User: The target is a STAS/SEC14 domain-containing protein from Deferribacter.

Target sequence: MDRLQVISHKGKTIIYLDFSKATPMEFYQLIEEGKKVISSLQKGSVYTLVNVTDLMGGKEQQLALKDFAEHNKPFVKVGAVVGVTGWRKAVYSLILRLTGRKNLKLCNTLEEAKDWLATQ

Starting nanobody, numbered sequentially: QVQLQESGGGLVQAGGSLRLSCAASGYISRSDIMGWYRQAPGKEREFVAAITSVGLAVYADSVKGRFTISRDNAKNTVYLQMNSLKPEDTAVYYCAAALGLFTSTDYWGQGTQVTVSS

Folding the sequences together gives this model.
Amino acid sequence: MDRLQVISHKGKTIIYLDFSKATPMEFYQLIEEGKKVISSLQKGSVYTLVNVTDLMGGKEQQLALKDFAEHNKPFVKVGAVVGVTGWRKAVYSLILRLTGRKNLKLCNTLEEAKDWLATQ
Amino acid sequence: QVQLQESGGGLVQAGGSLRLSCAASGYISRSDIMGWYRQAPGKEREFVAAITSVGLAVYADSVKGRFTISRDNAKNTVYLQMNSLKPEDTAVYYCAAALGLFTSTDYWGQGTQVTVSS
Repeated sequence: MDRLQVISHKGKTIIYLDFSKATPMEFYQLIEEGKKVISSLQKGSVYTLVNVTDLMGGKEQQLALKDFAEHNKPFVKVGAVVGVTGWRKAVYSLILRLTGRKNLKLCNTLEEAKDWLATQ
Repeated sequence: QVQLQESGGGLVQAGGSLRLSCAASGYISRSDIMGWYRQAPGKEREFVAAITSVGLAVYADSVKGRFTISRDNAKNTVYLQMNSLKPEDTAVYYCAAALGLFTSTDYWGQGTQVTVSS
């Protein structure tokens, strides 16, 4: 299960979910495995790191990611995302700030994301 | 086939108003985010405004308080109301759309010219 990893970084346990370049089969398999692992943990305790670098997909995959995020919400304390680039990153970052969402950050690199999660 | 069609550009005097429209067709009509960029001659393309399918809007500082973005999901159309226009607002305005925040795919219109005379 290379796309789902439990990693330790500076004393924090992080659930890493690697959607980068995933085929449709890999994508849905990771969704199902991620739901199982995250829902097995204490509510409000989970640190997640999601990598969507070069993830290609249509509306179905985007709806599945929204459903995934909604499923995980009661368990996630804080999350970081890498792989959102361009104008979408700027827009999404502004939307998060406007809505007061402080428990999610769009990061440029995996190391930045891990370091940020460790301070939370 | 994704198509974004801008309209409403033109020539206007400083202090005036203009309303841009952008209609989406095909499956892009279900975009989660639609917005506007602009590009003045010799400058990089810059963010102007964006709006989500649920009506959350964000603006560049340079247009905040003067421009209003809105969206009619039934018509798959986004609008940019531009008030108190300045010569600095002169640019080609591009409509942009994304199906979500976690894909690398963006869609762009062909652009519409806005010229603000002093």

Advisor: All structures and binding effects here are computed estimates, untested by experiment.

User: Does the variant with A98R, L101F and F102Y, all in CDR3, bind better than the starting nanobody?

Advisor: No, it is predicted to be a poorer binder. The side chains all grow, but neither design settles into a reliable pose, so contacts cannot explain the difference. The starting sequence remains our template.

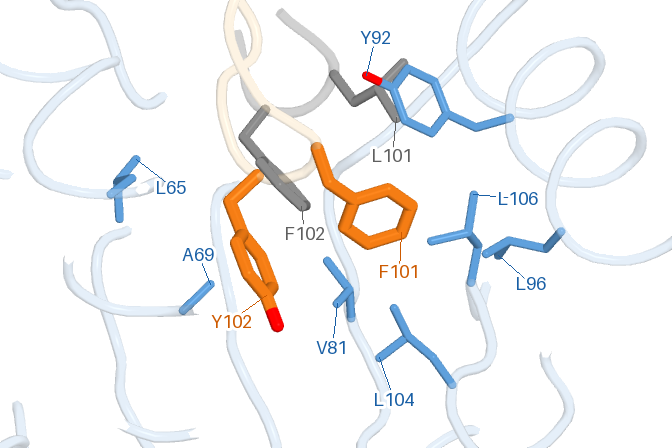
L101F and F102Y near target L65, Y92 and L96, with old side chains gray, new ones orange and target residues blue. Here and below, any dashes link polar atoms that lie close in one sampled model; the description keeps to bonds found in a majority of the models.

User: Does I33L in CDR1 improve binding?

Advisor: Yes, predicted binding improves. A credible pose emerges, with L33 against W87, R88 and V91 on a target helix. Leucine branches farther from the backbone than isoleucine, which may suit this surface better. L33 joins the template.

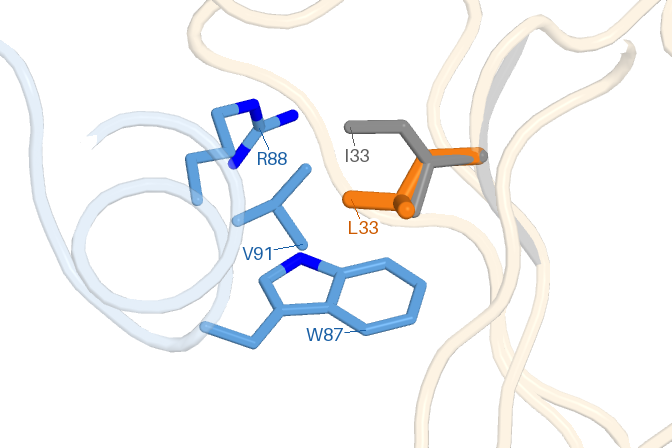
I33L with target W87, R88 and V91, the old binder laid onto the new pose.

User: What is the net effect of L101F alone?

Advisor: A large predicted loss. The binder's L101 rests on target V91, and with phenylalanine there is no longer a dependable pose. The rigid ring may be too bulky for that spot, so L101 stays.

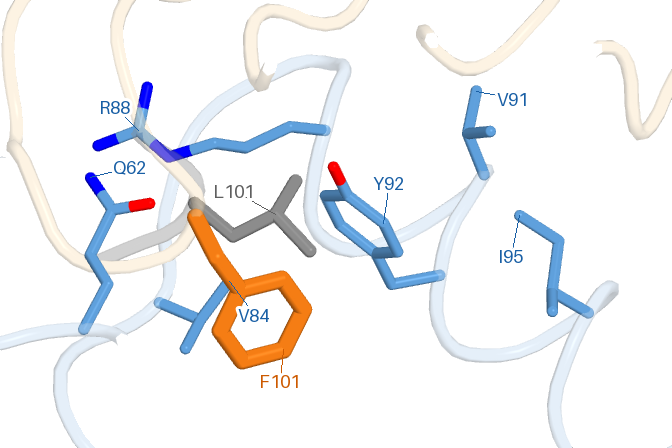
L101F near target R88, V91 and Y92.

User: Is combining T52I in CDR2 with G100L and T105R in CDR3 likely to strengthen binding?

Advisor: Yes, a gain is predicted. L100 keeps glycine's backbone hydrogen bond to target R88 and adds packing on G58 and K59. I52 only grazes target V91, as threonine does, while R105 trades a backbone bond to R88 for light contact with M56 and R88.

Nearby, the binder's L101 bonds through its backbone to R88, and F102 engages target Q62, though L33 loses R88 and V91, and A98 leaves W87. A better seated CDR3 could explain the gain, but no replacement can be credited alone. All three are kept.

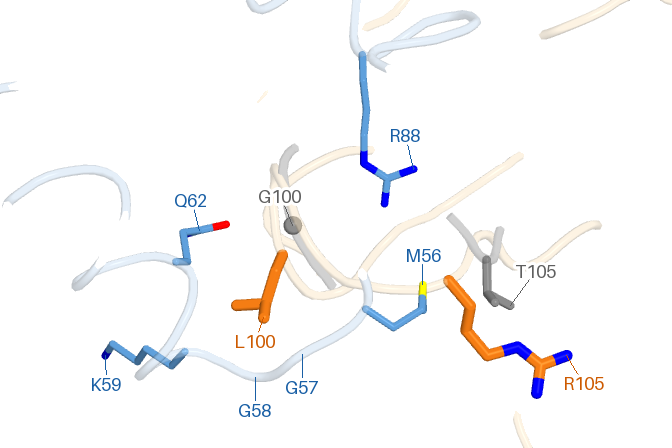
G100L and T105R with target M56, G58, K59 and R88.

User: Do F102D, S104D and D106W in CDR3 make a better binder?

Advisor: No, a far poorer one is predicted, with no trustworthy pose. In the template, F102 packs on target Q62 and Y92, S104 hydrogen-bonds to R88, and D106 both bonds to W87 and forms a salt bridge with R88. The variant swaps a packing ring for a charge, replaces a small hydroxyl and removes the acid at 106. Any of these could be costly, and none is kept.

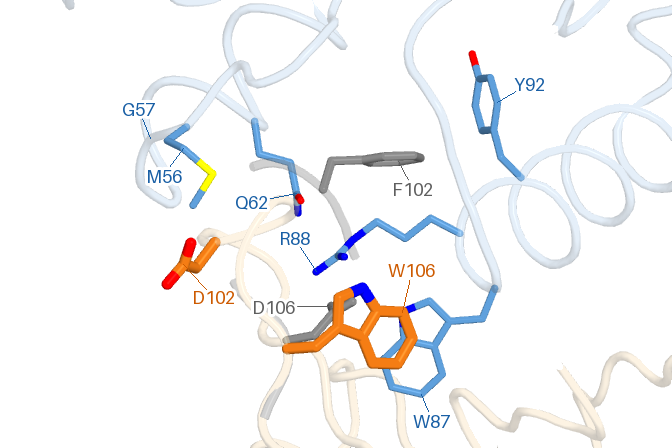
F102D and D106W near target Q62, W87, R88 and Y92, the variant laid onto the earlier pose.

User: Does V58A in CDR2 improve on the template?

Advisor: Yes, binding improves in the model. Valine touches target A90, V91 and L94, whereas alanine reaches only A90 and V91. The binder's F102 also stops packing on Q62. Lost contacts do not explain a gain, though a smaller side chain may let the helix sit more comfortably. A58 is carried forward.

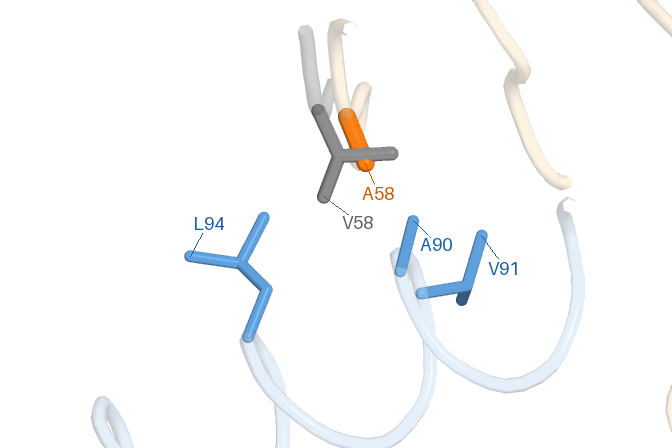
V58A with target A90, V91 and L94.

User: What is the net effect of the reversal L33I?

Advisor: A net loss in predicted binding. In this template L33 lies against target W87 and R88, but isoleucine reaches only W87. Although the binder's F102 regains its packing on Q62, leucine's shape still seems the better fit, and it stays.

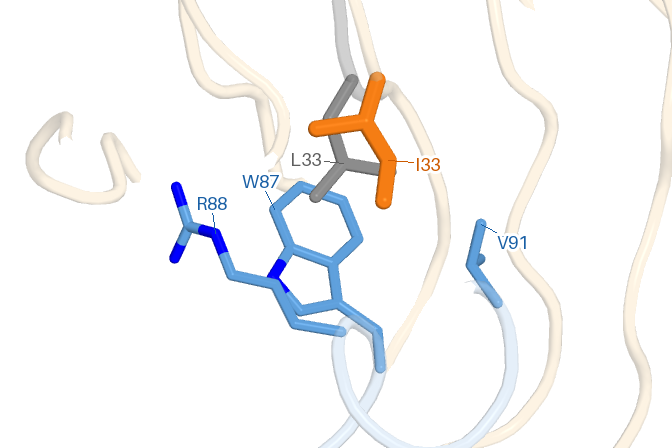
L33I with target W87, R88 and V91.

User: Is L100N likely to strengthen binding?

Advisor: No, it is expected to weaken it greatly. Asparagine keeps the backbone bond to target R88 and adds a hydrogen bond to the G57 backbone, but gives up leucine's packing on G58, K59 and Q62. The binder also loses the bonds from F102 to Q62 and from T103 to G57. A new polar contact apparently cannot replace the nonpolar packing, so L100 remains.

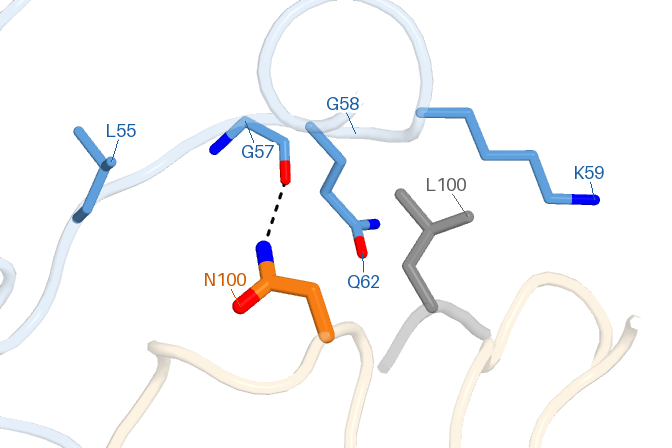
L100N near target G57, G58, K59 and Q62.

User: Is the CDR3 variant T103S a better binder?

Advisor: No, it is predicted to be much poorer. T103 nestles against the target loop at L55, M56 and G57 and hydrogen-bonds to the backbone of G57 and G58. Serine has only a backbone bond to R88, and the binder's F102 trades packing on target V84 for Q62. Serine retains the hydroxyl, so threonine's methyl may help hold it against the loop. The template is unchanged.

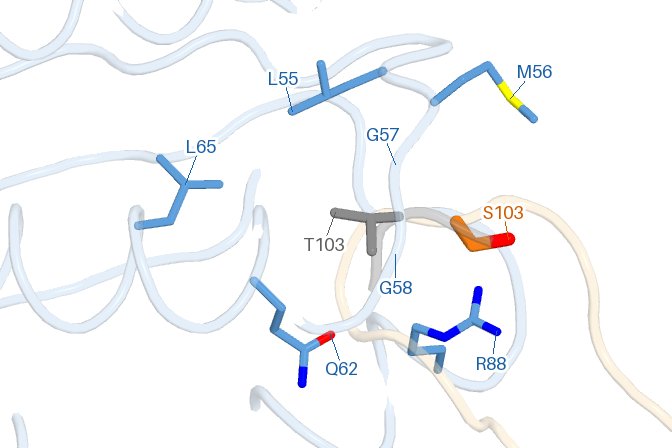
T103S with the target loop from L55 to G58, and R88.

User: Does A97P, at the base of CDR3, improve binding?

Advisor: No, modelled binding declines. Alanine brushes target W87, while proline makes no lasting contact and the pose moves. The binder's D32 gains a salt bridge with target K59, and L99 meets G58 and R88. However, framework Y37 loses its bond to the W87 backbone, and F47 and A58 leave target A90. Proline's constrained backbone may reposition the loop, so we keep A97.

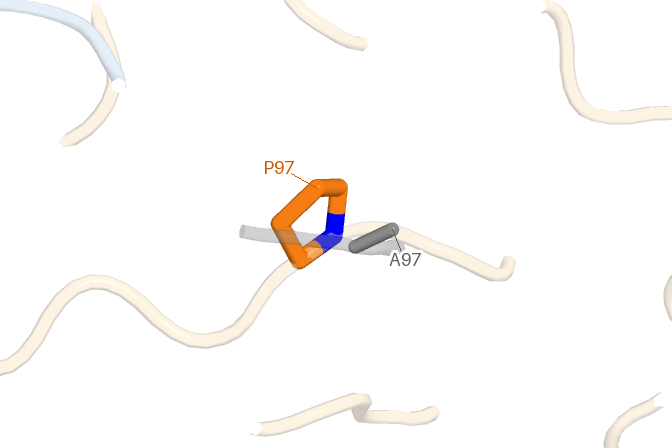
A97P, the old binder laid onto the new pose, with no target residue close enough to draw.

User: What is the net effect of G35H in CDR1 with A96S and A97Q in CDR3?

Advisor: A large computed loss. H35 packs on target W87 where glycine only skims it, but S96 gives up alanine's packing on that ring, and Q97 just brushes target K59 instead of W87. The binder shifts: L33, I52 and L99 gain packing, while Y37 loses W87 and F47 loses A90. The small original residues probably leave room for the tryptophan, although their roles are not separated here. All three stay as they are.

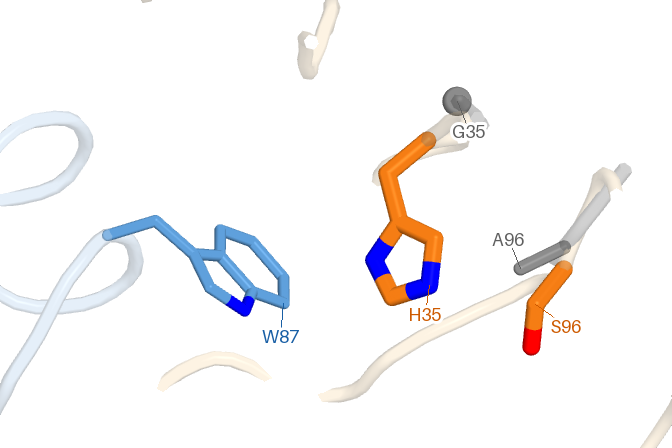
G35H and A96S with target W87, the old binder laid onto the new pose.

User: Is S104A likely to strengthen binding?

Advisor: No, the prediction is much weaker binding. Serine bonds to target R88 through both side chain and backbone, whereas alanine only lightly touches R88 and L55 to G57. The pose shifts, and despite new contacts from the binder's L33, L99 and L100, its L56 leaves target L94, A58 leaves A90 and L100 leaves G58. The hydroxyl seems to help position CDR3, so S104 stays.

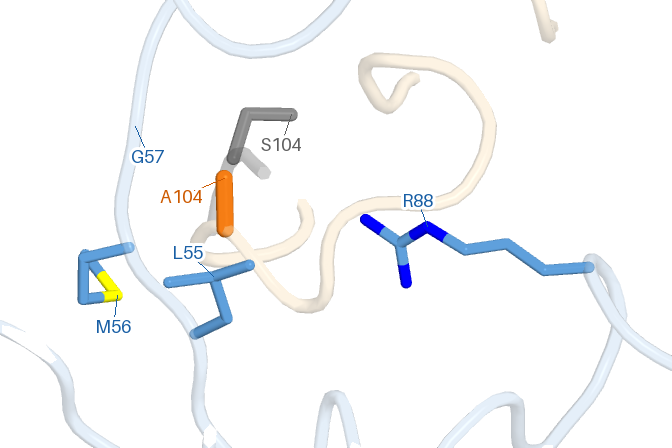
S104A with target L55, M56, G57 and R88.

User: Do I28L and S31A in CDR1, together with T103D, make a better binder?

Advisor: Yes, they are predicted to. Binder positions 28 and 31 have no persistent target contact before or after. D103 covers less of the target loop than threonine, but keeps M56 and a hydrogen bond to the G57 backbone, and adds a backbone bond to R88.

Its neighbours rearrange: L101 gains target Y92, F102 moves from V84 and Y92 to F27 and L55, and L100 loses its bond to R88. This repacking may underlie the gain, but the CDR1 replacements could contribute indirectly. All three enter the template.

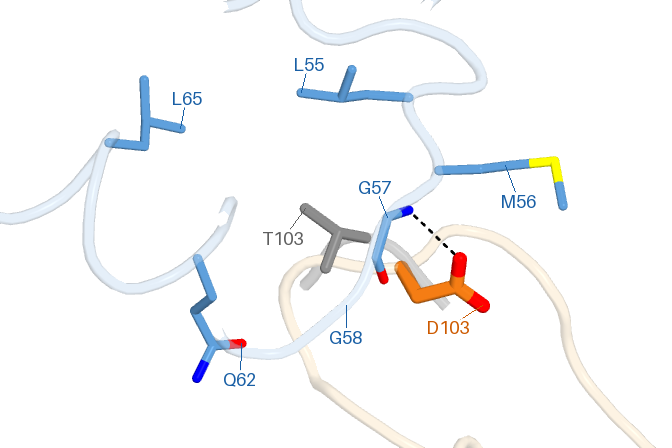
T103D with the target loop from L55 to G58, plus Q62 and L65.

User: Does L33I improve binding in this new template?

Advisor: No, predicted binding falls sharply. L33 now packs only on target W87, yet with isoleucine no convincing pose forms. That suggests its shape matters more than its modest contact implies. We keep leucine.

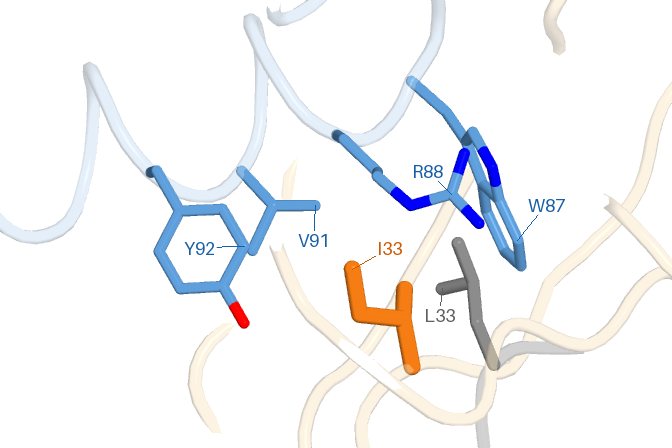
L33I near target W87, R88, V91 and Y92.

User: What is the net effect of I52L, D103V and S104N?

Advisor: A large net loss is predicted. L52 sits more firmly on target V91, but V103 cannot make aspartate's side-chain bond to G57 and packs there instead. In this template S104 touches target D54 and bonds to the L55 backbone, while asparagine bonds only to D54. The binder's F102 also leaves F27, L55 and G57 for Y92. A weaker hold on the target loop is a plausible cause, though the blame cannot be divided. None is adopted.

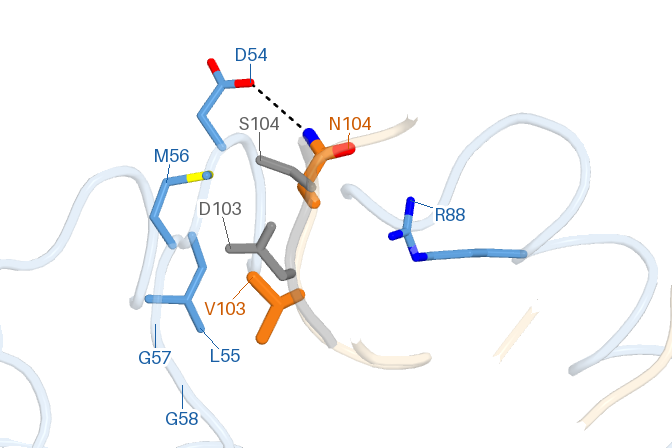
D103V and S104N with the target loop from D54 to G58, and R88.

User: Is S104F likely to strengthen binding?

Advisor: No, it is expected to weaken it substantially. The ring lies on target L55, M56 and G57, but serine's hydrogen bonds to L55 disappear. The binder's L100 loses G58 and Q62, and F102 loses F27 while gaining Y92. Bulk seems a poor substitute for a small hydrogen-bonding group here, so S104 remains.

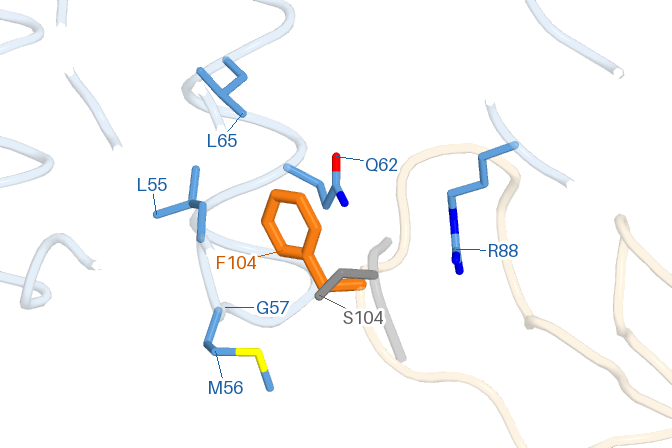
S104F near target L55, M56 and G57, the old binder laid onto the new pose.

User: Which design is best overall?

Advisor: The template carrying I28L, S31A, I33L, T52I, V58A, G100L, T103D and T105R. It is predicted to bind far better than the start, with moderate confidence in its interface.

Its sequence is: QVQLQESGGGLVQAGGSLRLSCAASGYLSRADLMGWYRQAPGKEREFVAAIISVGLAAYADSVKGRFTISRDNAKNTVYLQMNSLKPEDTAVYYCAAALLLFDSRDYWGQGTQVTVSS

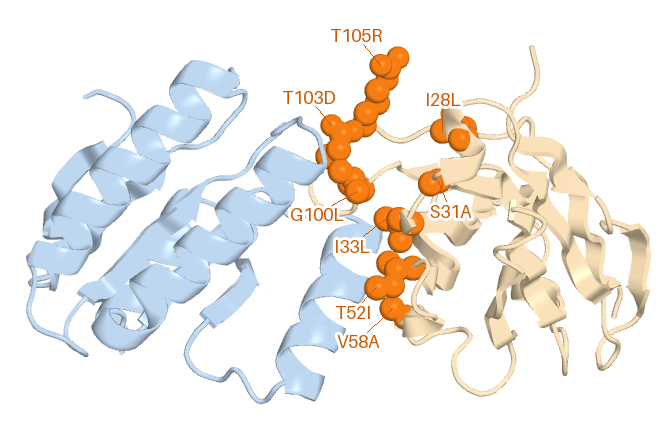
The final complex, with the target pale blue, the binder pale orange and side chains that differ from the start as orange spheres.

User: What does this target want from a binder?

Advisor: The predictions favor enclosing target W87 with the binder's L33, Y37, F47, A50 and A96, with small residues retained at 35 and 97. The acidic D106 bonds to W87 and pairs with target R88. Along the same helix, they favor alanine at binder position 58 against A90 and V91, and leucine at 101 against V91 and Y92, while binder L56 covers L94 and I95.

On the target's D54 to G58 loop and its surroundings, they favor nonpolar packing beside precise hydrogen bonds. The binder's L100 covers G58, K59 and Q62, and F102 reaches F27, L55, Q62 and L65. D103 and S104 bond to the loop's backbone, with R105 resting on M56.

They disfavor isoleucine at binder position 33, proline at 97, asparagine at 100, phenylalanine at 101, serine at 103, and every tested departure from serine at 104. Added contacts tend not to pay when they disturb the hold on W87 or the target loop.